# Mutating a nanobody against a Nocardioides DUF2695 protein

## The starting design

The target is a DUF2695 domain-containing protein from Nocardioides, and the binder is a nanobody of 117 residues. Every structure and outcome here is computed, reflecting a model's assessment of the interface and no measurement.

Target sequence: MSETSVALEAERYLQAVVEAEPQEGECLVCFVTRMVEEHGCDTTYLWARRFRDLRSPTATGLEKRYWERLITCDCLIGHAHRLVQELMVRDVHTDELEPPLHQPSCAGVRRTSTQACANWERVRRA

Starting nanobody: QVQLQESGGGLVQAGGSLRLSCAASGSNVILNIYGWYRQAPGKQRELVAVIYKGSAQYADSVKGRFTISRDNAKNTVYLQMDSLRPEDTAVYYCNAVDVERDFTQYWGQGTQVTVSS

This is the structural model for those sequences.
Amino acid sequence: MSETSVALEAERYLQAVVEAEPQEGECLVCFVTRMVEEHGCDTTYLWARRFRDLRSPTATGLEKRYWERLITCDCLIGHAHRLVQELMVRDVHTDELEPPLHQPSCAGVRRTSTQACANWERVRRA
Amino acid sequence: QVQLQESGGGLVQAGGSLRLSCAASGSNVILNIYGWYRQAPGKQRELVAVIYKGSAQYADSVKGRFTISRDNAKNTVYLQMDSLRPEDTAVYYCNAVDVERDFTQYWGQGTQVTVSS
Repeated sequence: MSETSVALEAERYLQAVVEAEPQEGECLVCFVTRMVEEHGCDTTYLWARRFRDLRSPTATGLEKRYWERLITCDCLIGHAHRLVQELMVRDVHTDELEPPLHQPSCAGVRRTSTQACANWERVRRA
Repeated sequence: QVQLQESGGGLVQAGGSLRLSCAASGSNVILNIYGWYRQAPGKQRELVAVIYKGSAQYADSVKGRFTISRDNAKNTVYLQMDSLRPEDTAVYYCNAVDVERDFTQYWGQGTQVTVSS
């Protein structure tokens, strides 16, 4: 393997590490949704825990609060939110609102916030 | 409309075992998540066990003593409770969630479990 090939592999590895962390201003729900889309869900809080550990390490009650709502893994965090109506697109054939093809850029949150950004609303519960 | 019916509660001596059942009936709805909650007098309701995509998770207070399982053919979820303690005394509620229908939740009426010392 050439030294150029080794350098390219190292660069790709570093890029993957950067992409697997929350971006500047990225909220919990945007990050978890992005990670689940790219890597799937292992039925745990893998990505939510990574977000907490990197951005808000003192938020030790995060998993418990989701647990009590039956939101027990990363993909369920995603399913418990939906884009606000202003960001949905209307299907010209059905006249129904649906999510855009690409996830909108995160609207931003304070570094230590564990809340969803303004793009998201919680799915209504009875 | 989906209905959940718990059964299997009762009075048991400390150290004993009980098996709770939660039978789902009604229209053809795919329920994705099943959970068992409990509520003791004067305390907040707490989730003690959940099963989702074949993966079971437990509250720390019951881990190693309780086992949740699902029988898809009978549309029934079970909570096997072993090594019971007086602190497990509570009304136990079955809960199920339809993730595809806006996280709609269904609740059973509850079954009493009383563990005597």

Numbering runs sequentially along each chain and follows no antibody scheme. The nanobody's framework residues Tyr37 and Leu47 form hydrogen bonds around the target's Trp67 and Glu68, and cover its Leu70. From CDR2, Val50 rests on the target's Trp67, Leu70 and Thr72, while Tyr52 lies against Cys73, Cys75 and Leu76. From CDR3, Phe103 meets a mostly nonpolar patch around the target's His79, and Asp102 forms a salt bridge with its Arg82.

All mutations are in the nanobody. Each design is built on and compared with the template, the best design so far, and its mutations are kept only if it becomes the new template.

## S55N/T104P

Ser55 in CDR2 touches and hydrogen-bonds to the target's Thr43, while Thr104 in CDR3 has no steady contact. With both replaced, the design is far less likely to bind, by the model. No reliable pose emerges. Proline restricts the backbone and may distort CDR3, although this pair cannot separate the two mutations.

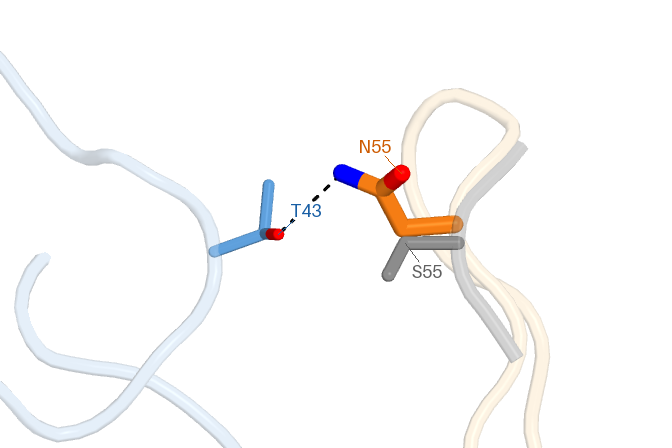
S55N beside Thr43, with the old side chain gray, the new one orange and target residues blue. These views use one predicted model apiece and draw its polar contacts as dashes; some don't hold up in repeat predictions, and the text doesn't count them.

## Q105E

Gln105 in CDR3 only grazes the target's Arg69 and Arg125. Glutamate leaves predicted binding about the same. It forms a salt bridge with Arg125, but the nanobody's Tyr37 loses contact with Leu70 and its Leu47 loses a hydrogen bond to Glu68, perhaps cancelling the gain.

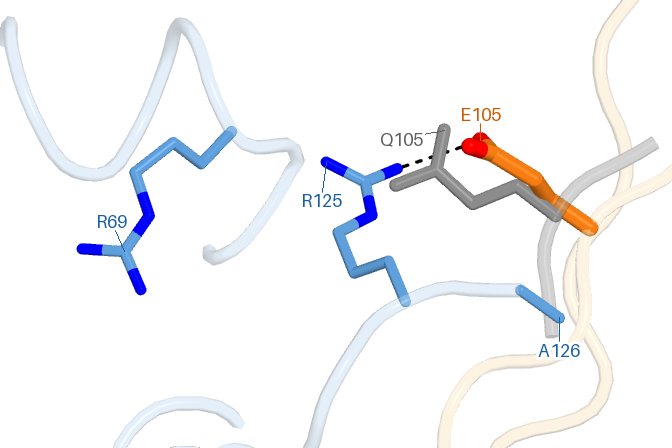
Q105E with target Arg69, Arg125 and Ala126.

## V50Y/D102E

Val50 sits against the target's Trp67, Leu70 and Thr72; Asp102 pairs with its Arg82 and touches Val123. The predicted effect is strongly negative. The model cannot place the nanobody with confidence. Tyrosine may be too bulky for valine's space, or the longer glutamate may misplace the charge.

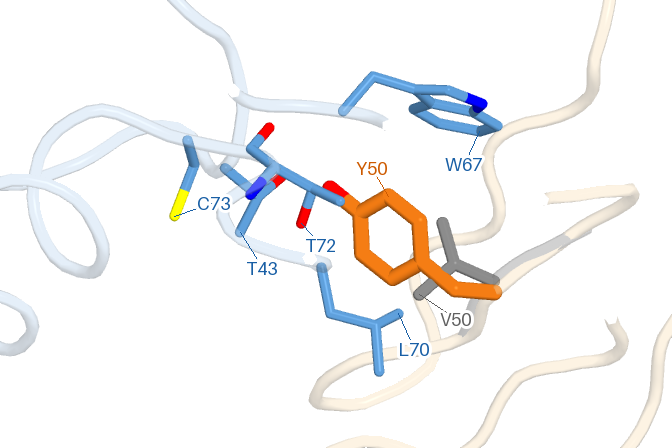
V50Y, overlaid on the template's pose, with target Thr43, Trp67, Leu70, Thr72 and Cys73.

## F103W

Phe103 contacts the target's Ile71, Leu76, His79, Ala80 and Val123. Tryptophan makes a better predicted binder, which becomes the template. It keeps those contacts, reaches Leu70 and Ala126, and hydrogen-bonds to the backbone of His79. The larger indole probably fills the patch more completely, and its NH offers a donor that phenylalanine lacks.

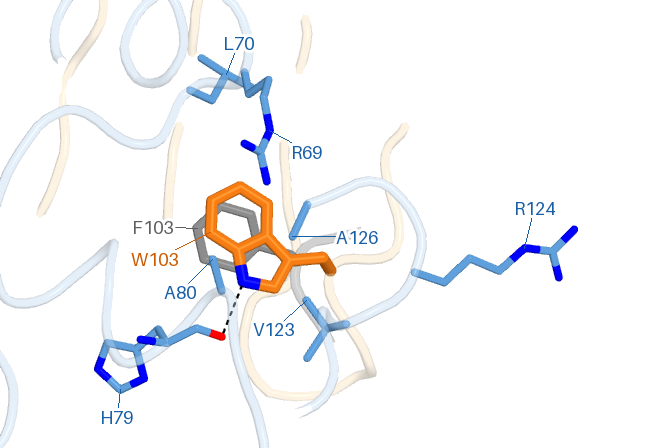
F103W amid target Leu70, His79, Ala80, Val123 and Ala126.

## V50L/Y58I

In this template Val50 contacts the target's Trp67 and Thr72, and Tyr58, also in CDR2, brushes Trp67. The design is a much poorer predicted binder, with no dependable pose. Both failed replacements of Val50 are larger, suggesting a tight space, though each comes with another mutation.

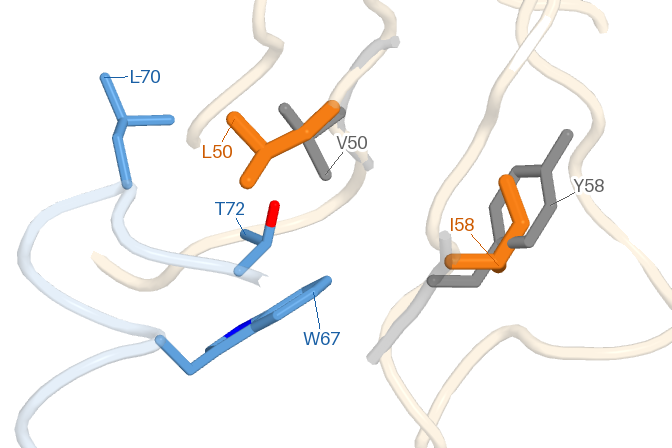
V50L/Y58I, overlaid on the template's pose, with target Trp67, Leu70 and Thr72.

## Q105Y

Gln105 now hydrogen-bonds to the backbone of the target's Arg125. With tyrosine, the predicted effect is neutral. The ring lies against Arg69 and Arg125, and the hydrogen bond shifts to the Arg69 backbone, while the nanobody's Val99 leaves His79. As with glutamate, contacts seem to be traded without net gain.

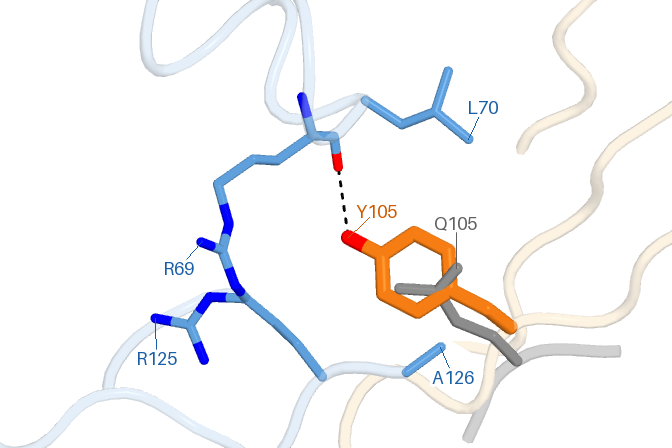
Q105Y with target Arg69, Leu70, Arg125 and Ala126.

## Y52F/W103Y

Tyr52 covers the target's Cys73, Cys75 and Leu76, and Trp103 spans the patch around His79. This design is less likely to bind, by the model. Phe52 retains tyrosine's contacts, whereas Tyr103 keeps only its packing on His79 and hydrogen-bonds to the Leu70 backbone. The shrunken contact at 103 is the likelier cause.

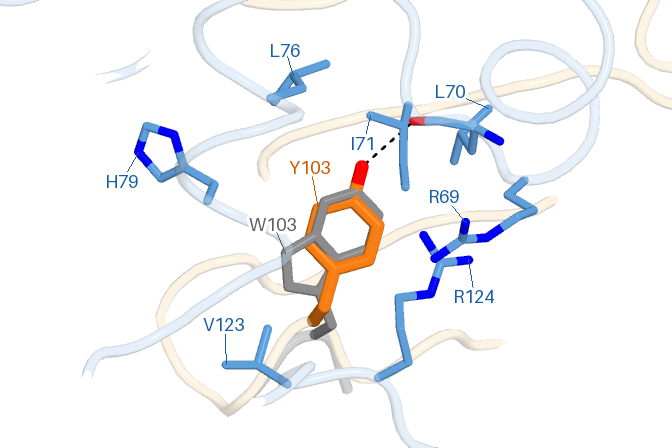
W103Y with target Leu70, Ile71, Leu76, His79 and Val123.

## S55N/W103F

Ser55 hydrogen-bonds to the target's Thr43, and Trp103 to the backbone of its His79. The predicted effect of replacing both is negative. Asn55 maintains the Thr43 contact and adds a bond to its backbone. Phe103 touches Arg125 but gives up the His79 hydrogen bond and part of tryptophan's reach, which probably explains the decline. Since Asn55 permits a pose here, proline becomes the stronger suspect in S55N/T104P.

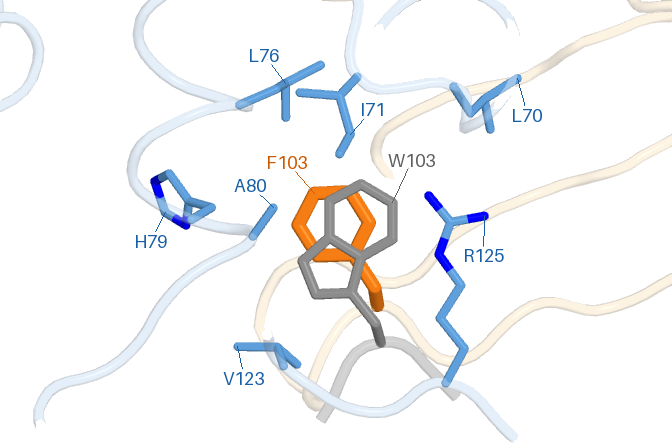
W103F with target Ile71, Leu76, His79, Ala80 and Arg125.

## G54R/W103F

Gly54 in CDR2 has no steady target contact, while Trp103 occupies the His79 patch. The pair gives a far poorer predicted binder. Arg54 finds no partner, Phe103 contacts only His79, Ala80 and Val123, and the nanobody's Leu47 loses its bond to Glu68. Losing tryptophan plausibly explains part of the drop; the CDR2 turn may also need glycine's flexibility.

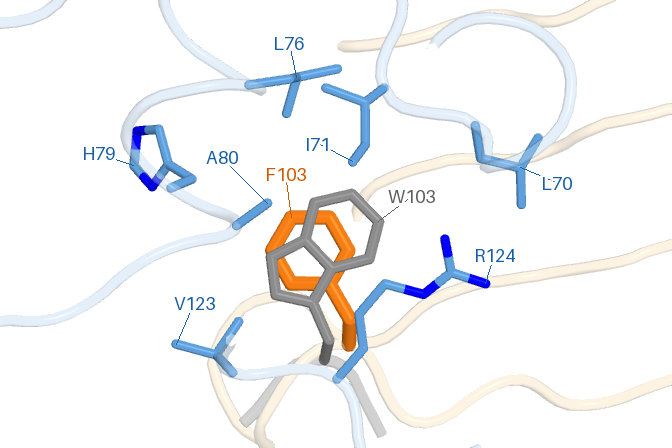
W103F with target Leu70, His79, Ala80 and Val123.

## Y58D/T104M

Tyr58 scarcely reaches the target's Trp67, and Thr104 makes no lasting contact. The design is more likely to bind, by the model, and both mutations enter the template. Met104 lies against the target's Arg125, whose long aliphatic stem suits a flexible nonpolar partner. Asp58 remains marginal, but neighboring Ala59 now touches Trp67. Either mutation could supply the gain.

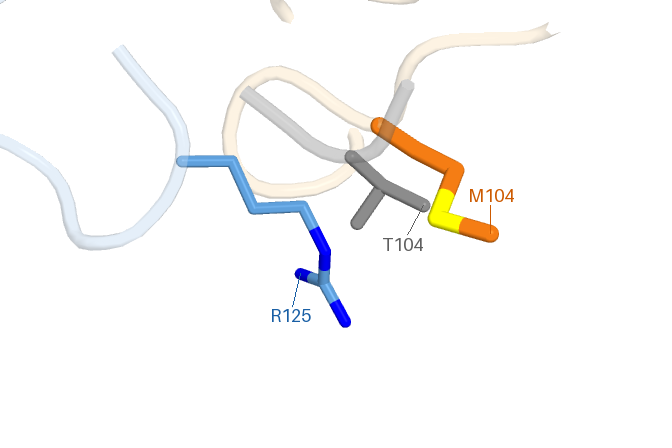
T104M beside target Arg125.

## G35L

Gly35 in CDR1 has no steady contact with the target. Leucine has a strongly negative predicted effect, and no credible pose is found. Glycine here probably leaves room for the target's nearby Leu70 or for neighboring nanobody side chains, space that leucine would crowd.

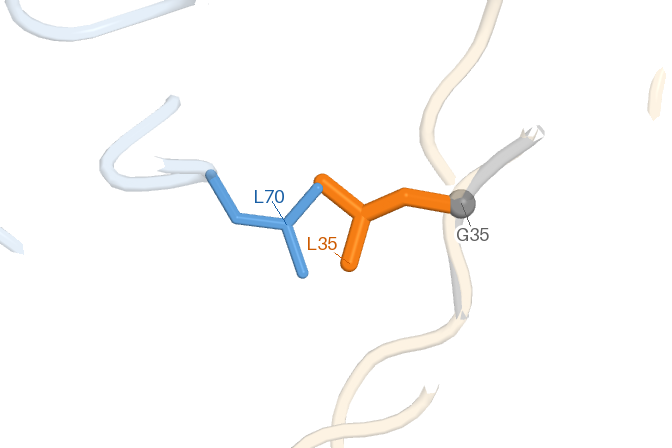
G35L, overlaid on the template's pose, beside target Leu70.

## V99I

Val99 in CDR3 rests on the target's His79. The isoleucine design is about as likely to bind as the template. Ile99 makes the same contact, so its extra carbon apparently reaches nothing new. Elsewhere, the nanobody's Gln57 loses a hydrogen bond to the Thr43 backbone.

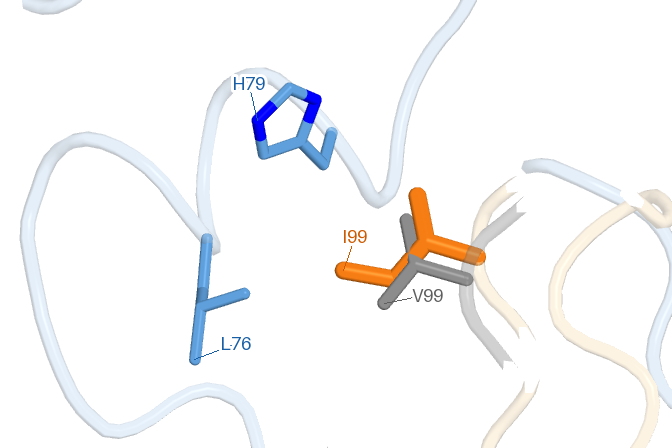
V99I with target Leu76 and His79.

## R101Y

Arg101 in CDR3 makes only glancing contact with the target's Arg125. Predicted binding is essentially unchanged by tyrosine. The new ring has no steady partner, suggesting that this position contributes little to the interface.

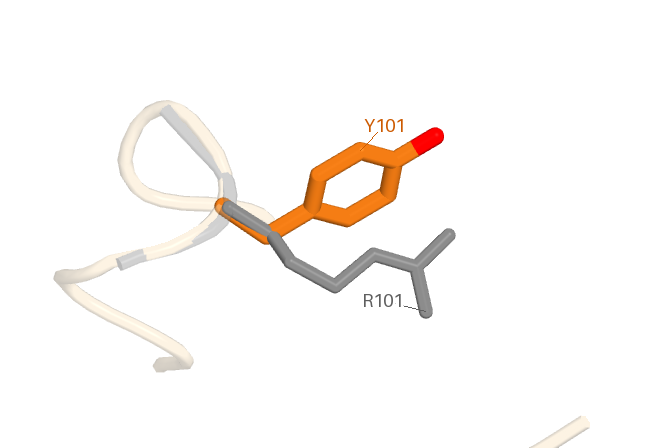
R101Y, with no target residue close enough to be drawn.

## K53R

Lys53 in CDR2 skims the target's Cys75. Arginine gives neither a better nor a poorer predicted binder. It keeps the positive charge and the same faint contact, so the target probably encounters little difference.

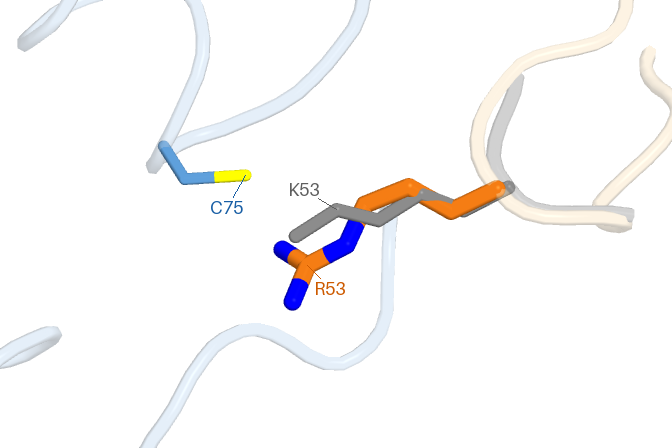
K53R near target Cys75.

## K53S

The same lysine, at the edge of the target's Cys75, now becomes a small, uncharged serine. The predicted effect is again neutral. Even the faint contact disappears, implying that neither length nor charge matters much here.

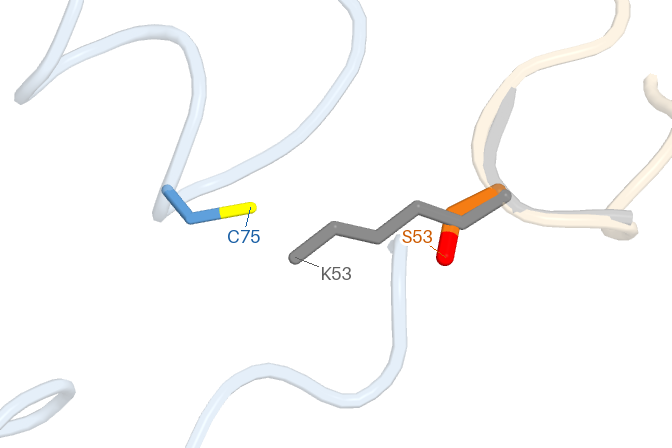
K53S near target Cys75.

## V97P/V99M

Within CDR3, Val97 now only brushes the target's Leu70, and Val99 contacts its His79. The result is a better predicted binder and the new template. Pro97 settles against Leu70, and Met99 shifts to Leu76. The nanobody's Val50 regains Leu70 and its Gln105 bonds to the Arg125 backbone, while Ile33 leaves Leu76, Tyr37 leaves Leu70 and Gln57 loses its bond to Thr72. A closer nonpolar fit on the two leucines may explain the gain, but neither mutation is tested alone.

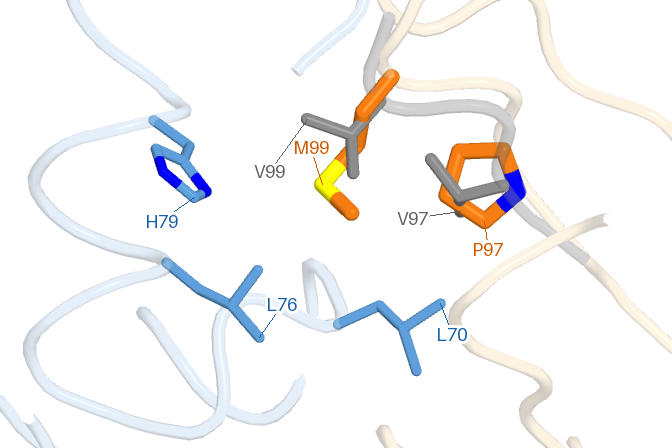
V97P/V99M with target Leu70, Leu76 and His79.

## The final design

The best design overall carries Y58D/V97P/V99M/F103W/T104M. It is far more likely to bind than the starting nanobody, by the model, and its interface is predicted with confidence.

Final nanobody: QVQLQESGGGLVQAGGSLRLSCAASGSNVILNIYGWYRQAPGKQRELVAVIYKGSAQDADSVKGRFTISRDNAKNTVYLQMDSLRPEDTAVYYCNAPDMERDWMQYWGQGTQVTVSS

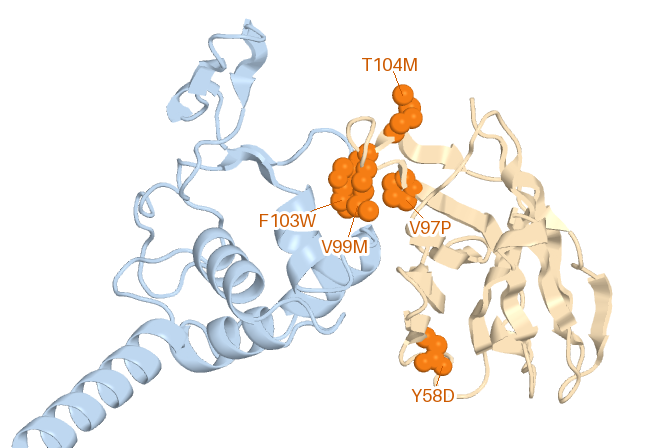
The final complex, with the target pale blue, the nanobody pale orange and side chains that differ from the start as orange spheres.

## What this target asks of a binder

The predictions favor close nonpolar packing across the target's Trp67, Leu70, Leu76 and the patch around His79. The clearest preference is for tryptophan at nanobody position 103, combining a broad ring with a hydrogen bond to the His79 backbone. Pro97 on Leu70 and Met99 on Leu76 are favored as a pair, as are Asp58 and Met104, the latter lying along Arg125.

The favored design also retains nanobody Leu47 and a compact Val50 against Trp67 and Leu70, and an aromatic ring at 52 over Cys73, Cys75 and Leu76. Its polar contacts include Tyr37 with the target's Glu68 backbone, Ser55 with Thr43, and Asp102 with Arg82.

The predictions argue against leucine in place of Gly35 and smaller rings at 103. Larger residues at 50, proline at 104 and arginine at 54 are also suspect, though tested only in pairs. The substitutions tried at 53, 101 and 105 bring no predicted gain, even when they add a salt bridge.